The target was the extracellular endo-alpha-(1->5)-L-arabinanase C-terminal domain-containing protein from Cytophagales.

Target sequence: MKTILLFCSLIFGLIFTTKAQTSIDITGTWIVQVETDMGSGTPTFVLKQEGEKITGTYTGTFGTSEVTGTLKGEVLHLEISIDGNTLRYDGTASATELKGKVDLAGMATGTFVGKKK

Starting minibinder sequence: SLSEEEIRAKKKKYLHKAVGFFREGKDAESEQARQEFIEILEKQPPEIGKKYAIRFHSLLRYFFAANANQ

This is the structural model for those sequences.
């Protein structure tokens, strides 16, 4: 009897707490505003999502490069390598917005906000 | 020769200096800062000097462009 009540309580609690959205699709073209202590820019990301894996292209002022990363729930990580320099974007995503912090090869830090084109 | 850690620290110093002068419209001083770092790299083993010259110039172009849109 107590085991049945405990089991039902756990199931009941999980049902009430599991209505949160579990996946977001960020596939598409994103216009990203970047603000850092050494300047600003508006790169374009064309992203493809396959499960938690993100791939795509970055296009900025001085080039186009491959983007790789992950989306785990709402937690976004993107990396771009340009001539041996690693740019890191860490933040959160929704269907319409990417936002967070950027680290440009350890040389500058700042924020980003991206909108889906 | 310098360690790669020391080279990275100097890369950051000279990158910030060159970009700083560029933002102020001080092109000669910006170019001097760039040249000073390249002279440091020319004293390093060739593979190390080449590697950091490529990384440095790539970042410099990036940050010059990032500040040209003011």
């Amino acid at each position: 009897m107590k085991t049945i009540l405990l089991f039902c309580s756990l199931i009941f609690g999980l049902i009430f707490t599991t209505k949160a959205q579990t996946s977001i699709d960020i596939t598409g073209t994103w216009i990203v505003q970047v603000e850092t202590d050494m300047g600003s820019g508006t790169p374009t990301f064309v992203l493809k999502q396959e499960g938690e894996k993100i791939t795509g292209t970055y296009t900025g002022t001085f080039g186009t490069s491959e983007v790789t990363g992950t989306l785990k729930g709402e937690v976004l990580h993107l990396e771009i390598s340009i001539d041996g320099n690693t740019l890191r974007y860490d933040g959160t995503a929704s269907a319409t917005e990417l936002k967070g912090k950027v680290d440009l090869a350890g040389m500058a830090t700042g924020t980003f906000v991206g909108k889906k084109k | 020769s310098l360690s790669e850690e020391e080279i990275r620290a100097k890369k950051k110093k000279y990158l910030h200096k060159a970009v700083g002068f560029f933002r102020e419209g001080k092109d000669a001083e910006s170019e001097q800062a760039r040249q000073e770092f390249i002279e440091i790299l020319e004293k390093q083993p060739p593979e190390i000097g080449k590697k950091y010259a490529i990384r440095f110039h790539s970042l410099l172009r990036y940050f010059f462009a990032a500040n040209a849109n003011q």

Every structure and binding effect described here was computed rather than measured.

## Trial 1: R61S and F63E

On binder helix 3, R61 grazed target F62, while F63 lay against target M38, L104, M107 and A108. With R61S and F63E, the binder was predicted to bind far less readily. No reliable complex emerged, and both edits were dropped. Placing a charge in that hydrophobic patch was a likely cause, though the edits were not separated.

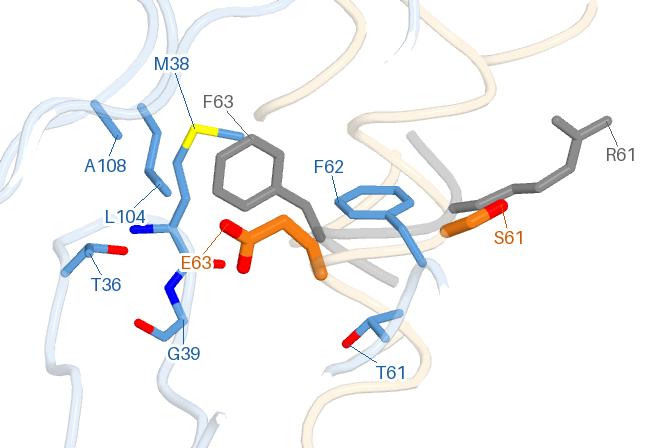
F63E and R61S near target M38, F62 and L104, with old side chains gray, new ones orange and target residues blue. Here and below, any dashes link polar atoms that lie close in one sampled model; some don't hold up in repeat predictions, and the text doesn't count them.

## Trial 2: Y62F

Binder Y62, on helix 3, rested on target L104. Introducing Y62F gave an improvement in predicted binding, and the edit was kept. The new ring reached target F62 and L87 as well as L104, although binder K11 lost target M107 and binder L15 lost target M38. Shedding the hydroxyl may have helped the ring settle among nonpolar neighbours in this version of the binder.

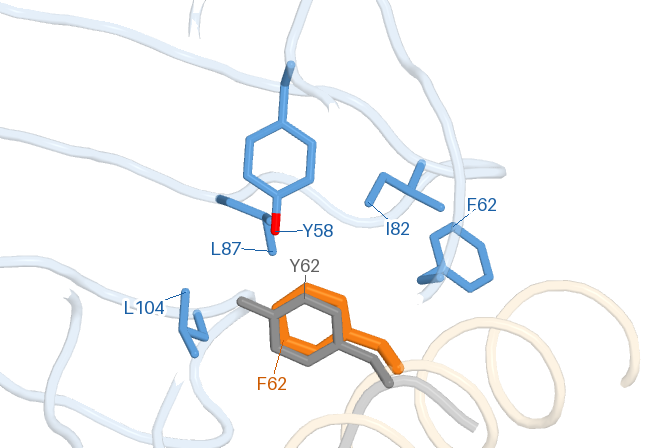
Y62F among target Y58, F62, I82, L87 and L104.

## Trial 3: L59Y

Binder L59, a turn earlier on helix 3, touched target N85 and A105. Where L59Y was made, modelled affinity fell steeply, and leucine stayed. The variant could not be placed with confidence; perhaps a rigid, bulky ring did not fit here.

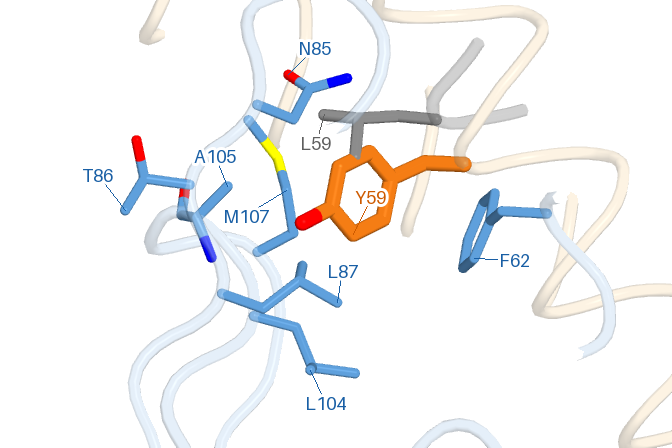
L59Y beside target N85, L87, A105 and M107.

## Trial 4: F63M

Binder F63 spanned target M38, L104, M107 and A108. Swapping in F63M left a much weaker predicted binder, which was discarded. Methionine held only M38 and L104, and binder F62 lost target L104, although binder K11 regained target M107. Hydrophobicity alone seemed insufficient: a flexible chain covered less of the patch than a broad, flat ring.

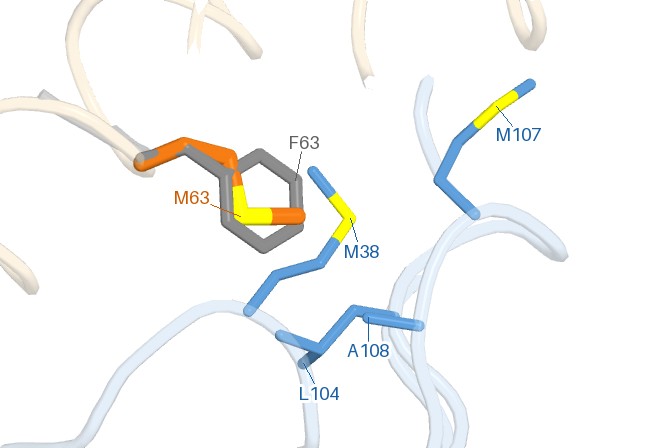
F63M with target M38, L104, M107 and A108.

## Trial 5: L15R and R61Q

Binder L15, on helix 1, leaned on target M107, and binder R61 now brushed target D83. Carrying L15R and R61Q, the binder was expected to bind far less readily. It had no dependable pose, and neither edit was kept. Arginine's charge beside a methionine was a plausible cause, but was not tested alone.

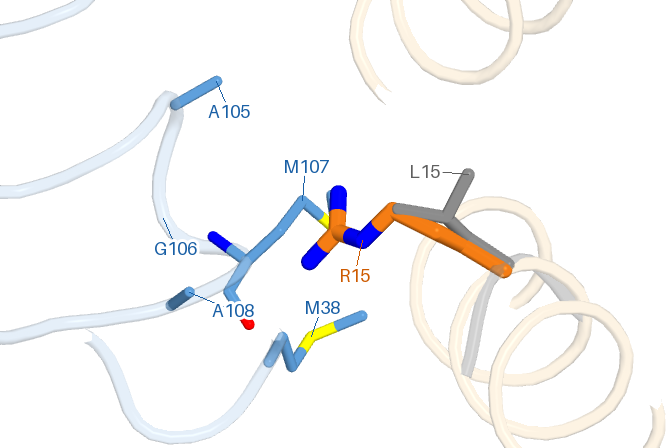
L15R laid onto the earlier design's pose, near target M38 and M107.

## Trial 6: H16V and N67Y

Binder H16, on helix 1, touched target M38 and hydrogen-bonded to the backbone of target M107; binder N67, on helix 3, bonded to the backbone of M38. Introducing H16V and N67Y brought a large decline in computed binding, so both were rejected. V16 only skimmed M107, and Y67 only skimmed M38. Both hydrogen bonds vanished, as did the backbone bond between binder A66 and target S40. These polar links probably helped position the helices.

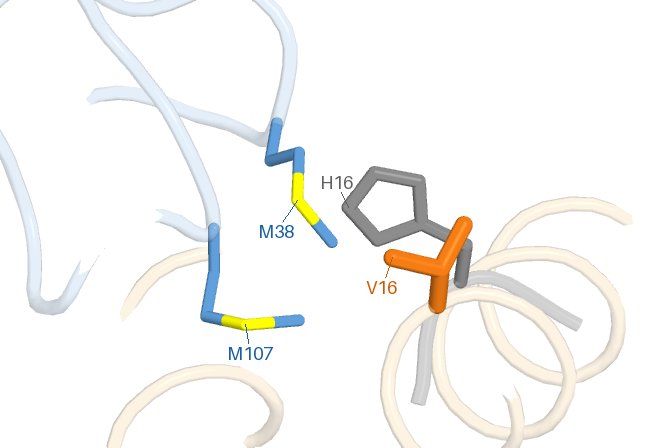
H16V next to target M38 and M107.

## Trial 7: R61L

Binder R61 had only a glancing contact with target D83. Where R61L was made, predicted affinity was roughly preserved, and the best design so far kept arginine. Leucine met target F62 and binder A65 gained target T61 and F62, but the binder's own F62 lost target F62. The gains and the loss may have cancelled.

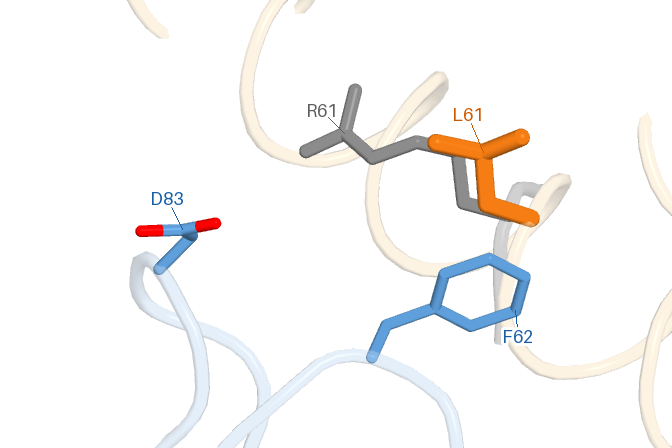
R61L near target F62 and D83.

## Trial 8: L15M and L59M

Binder L15 contacted target M107, and binder L59 contacted target N85 and A105. Swapping in L15M and L59M produced a stronger predicted binder, which became the best design so far. M15 stayed on M107, while M59 added target L87 and M107 to leucine's partners. Binder K11, R55 and F62 also gained packing against target M107, N85 and I82, respectively. Methionine's long, flexible chain plausibly reached surface that leucine could not, though neither edit could be credited alone.

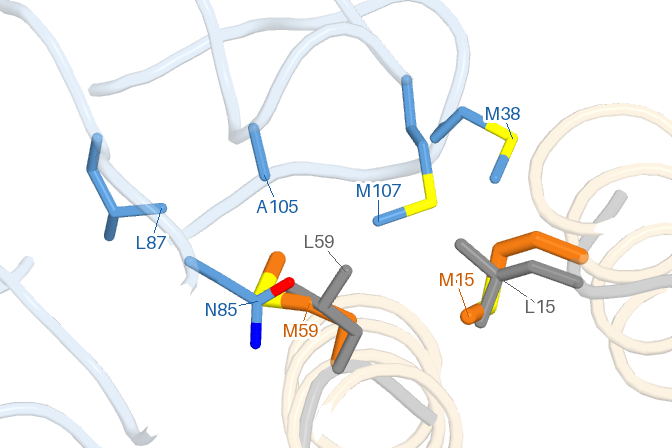
L59M and L15M with target M38, N85, L87, A105 and M107.

## Trial 9: K11M

Binder K11, on helix 1, now hydrogen-bonded to target N85 and lay along target M107. Given K11M, the binder was predicted to bind more readily, and the edit was carried forward. M11 kept M107, but the N85 bond disappeared, along with the bond from binder A66 to target S40. The contacts did not explain the gain; removing a charge beside a nonpolar surface may have helped.

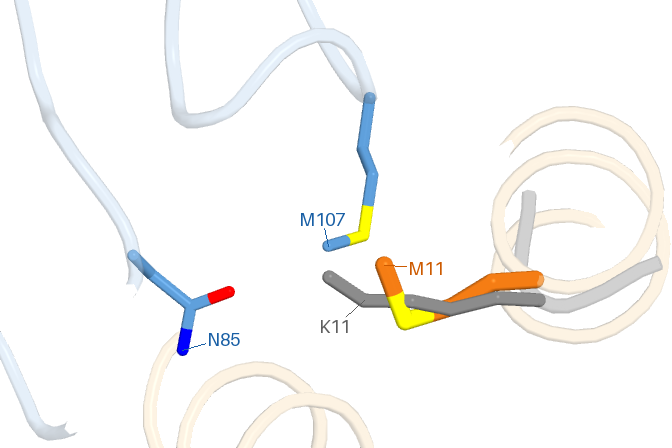
K11M beside target N85 and M107.

## Trial 10: S58N

Binder S58, on helix 3, sat against target D83 and hydrogen-bonded to it. Introducing S58N led to a decline in modelled binding, so serine remained. Asparagine kept a hydrogen bond to D83 but lost the close packing, while binder A65 gained target T61. A small hydroxyl side chain probably fitted this loop aspartate more snugly than a longer amide.

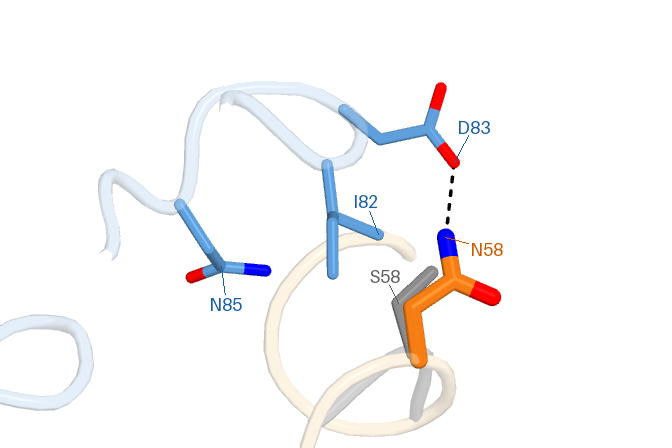
S58N with target I82, D83 and N85.

## Trial 11: A66L

Binder A66, near the end of helix 3, scarcely reached target G39 and S40. With A66L in place, computed affinity held about level, and the edit was not adopted. Leucine settled against G39, but extra bulk on this strand apparently offered little.

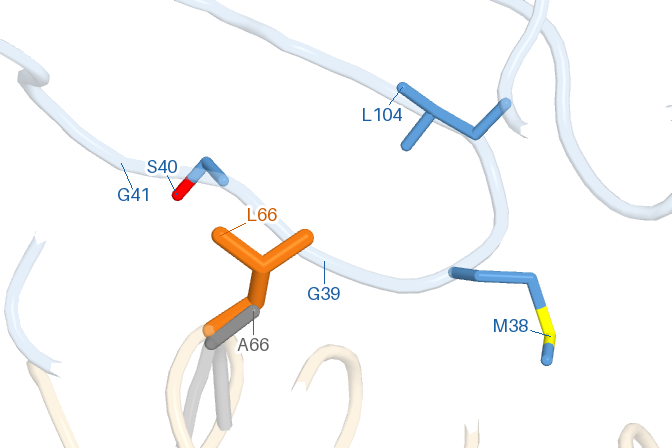
A66L alongside target M38, G39 and S40.

## Trial 12: A65N

Binder A65, on helix 3, lightly touched target T61 and F62. Swapping in A65N made a weaker predicted binder, and alanine was retained. Asparagine touched the same residues just as lightly, leaving the loss unexplained by contacts. Its lower tendency to form a helix may have mattered.

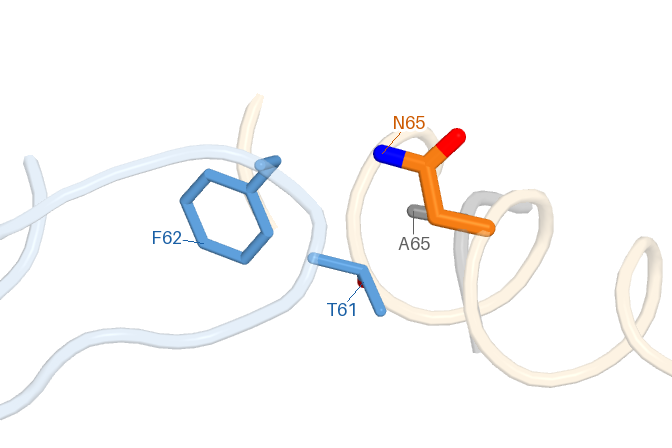
A65N near target T61 and F62.

## Trial 13: M11T

Binder M11 rested on target M107. Bearing M11T, the binder was expected to bind much as before, and methionine stayed. Threonine also contacted M107. That such different neutral residues served alike suggested that the earlier gain came from removing lysine, with no special need for methionine.

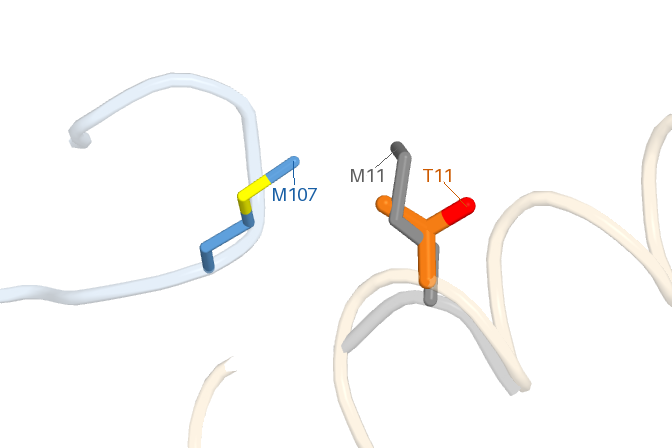
M11T beside target M107.

## Trial 14: R55Q and M59T

Binder R55, on helix 3, lay against target G84 and N85, its backbone hydrogen-bonding to N85; binder M59 touched target N85, L87, A105 and M107. Introducing R55Q and M59T caused a steep decline in predicted binding, and both were dropped. Q55 kept G84 and the backbone bond but lost packing on N85. T59 hydrogen-bonded to N85 and packed only against M107. Binder F62 traded target I82 and L87 for T61, and binder I54 lost target D83. The new hydrogen bond apparently could not repay the lost packing.

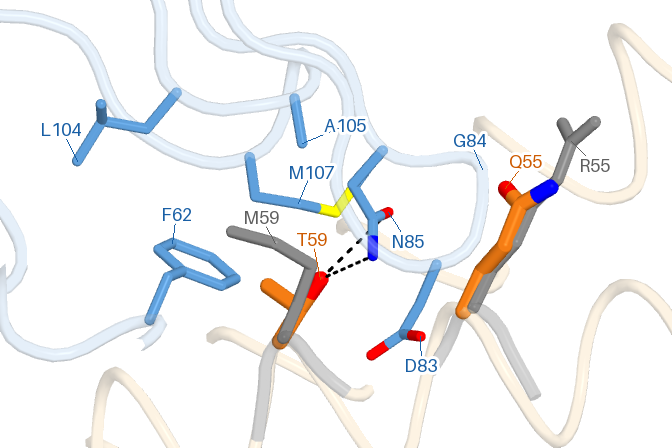
M59T and R55Q with target G84, N85, A105 and M107.

## Trial 15: R55Y and F63Y

Binder R55 bordered target G84 and N85, while binder F63 covered target M38, L104, M107 and A108. Where R55Y and F63Y were made, modelled affinity dropped sharply, and neither was retained. Y55 shifted its packing from N85 to target D83, which binder I54 lost, but kept G84 and the backbone bond. Y63 kept phenylalanine's partners and added a hydrogen bond to the backbone of L104. The contacts gave no clear explanation; burying a hydroxyl, or losing arginine's charge near D83, could have been costly.

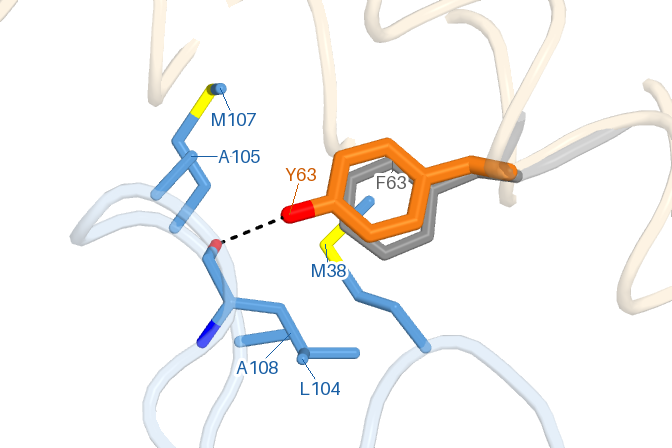
F63Y among target M38, L104, M107 and A108.

## Trial 16: K12Y and F63H

Binder K12, on helix 1, touched target M107, part of the hydrophobic patch under binder F63. With K12Y and F63H, the binder was predicted to bind far less readily, and the pair was discarded. No trustworthy complex was obtained. A smaller, polar ring at binder position 63 was a likely problem, although K12Y may have contributed.

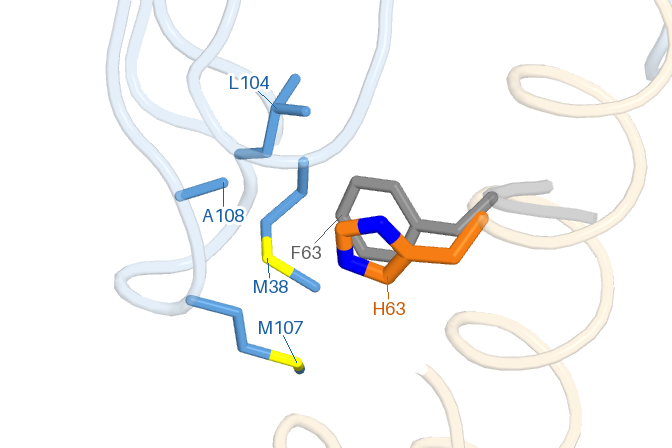
F63H with target M38, L104, M107 and A108.

## Trial 17: A66Q

Binder A66 still made only slight contact with target G39 and S40. Introducing A66Q gave no real shift in computed binding, so alanine stayed. Glutamine lay against both residues, while binder R23 lost its packing on target M38. As with leucine, a longer side chain seemed tolerated but unrewarded.

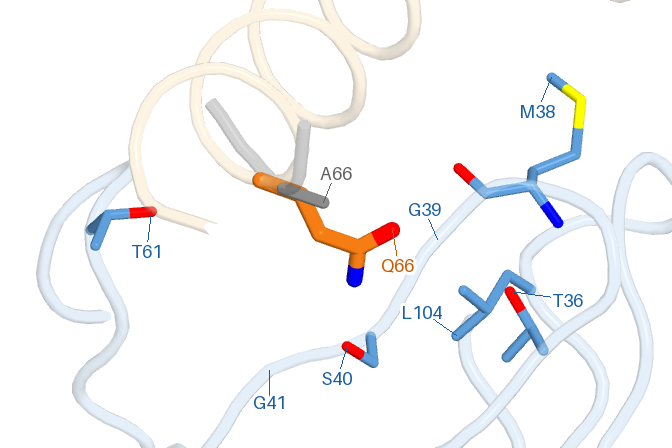
A66Q alongside target M38, G39 and S40.

## Trial 18: F62Y

Binder F62 now nestled among target Y58, I82, L87 and L104. Swapping in F62Y left predicted binding about equal to that of the best design so far, which kept phenylalanine. Tyrosine hydrogen-bonded to Y58 and touched target F62, L87 and L104, and binder A66 regained its backbone bond with target S40. These bonds may have offset the hydroxyl's cost, suggesting that the preference in trial 2 depended on the surrounding residues.

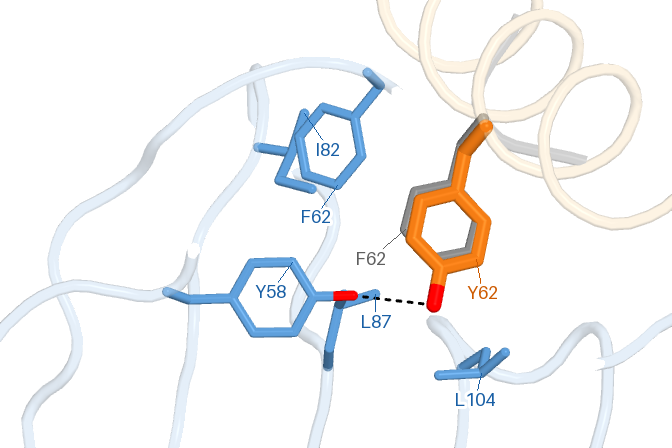
F62Y among target Y58, F62, I82, L87 and L104.

## The resulting design

The best design overall carried K11M, L15M, L59M and Y62F. It was predicted to bind far better than the starting design, with a confidently modelled interface.

Final sequence: SLSEEEIRAKMKKYMHKAVGFFREGKDAESEQARQEFIEILEKQPPEIGKKYAIRFHSMLRFFFAANANQ

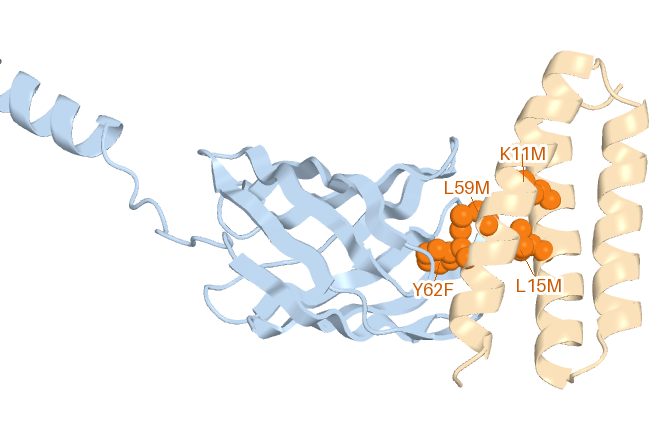
The whole final complex, with the target pale blue, the binder pale orange and side chains that differ from the start as orange spheres.

The predictions favored a binder that covered target M38, L87, L104 and M107 with well-fitted nonpolar side chains. On binder helix 3, that meant phenylalanine at 63, an aromatic ring at 62 and methionine at 59, whose benefit was seen only together with methionine at 15. On helix 1, they favored an uncharged residue at 11.

Around this core, the favored design kept small binder S58 against target D83, binder R55 against target G84 and N85, and hydrogen bonds from binder H16, R23 and N67 to the target backbone, though R23 was never varied. Binder positions 61 and 66 accepted single edits without gain. The changes to avoid, by these predictions, were replacing binder F63, putting tyrosine at 59, and putting asparagine at 58 or 65. Paired edits also cautioned against a charge at 15, a short polar residue at 59, and giving up H16 and N67 together.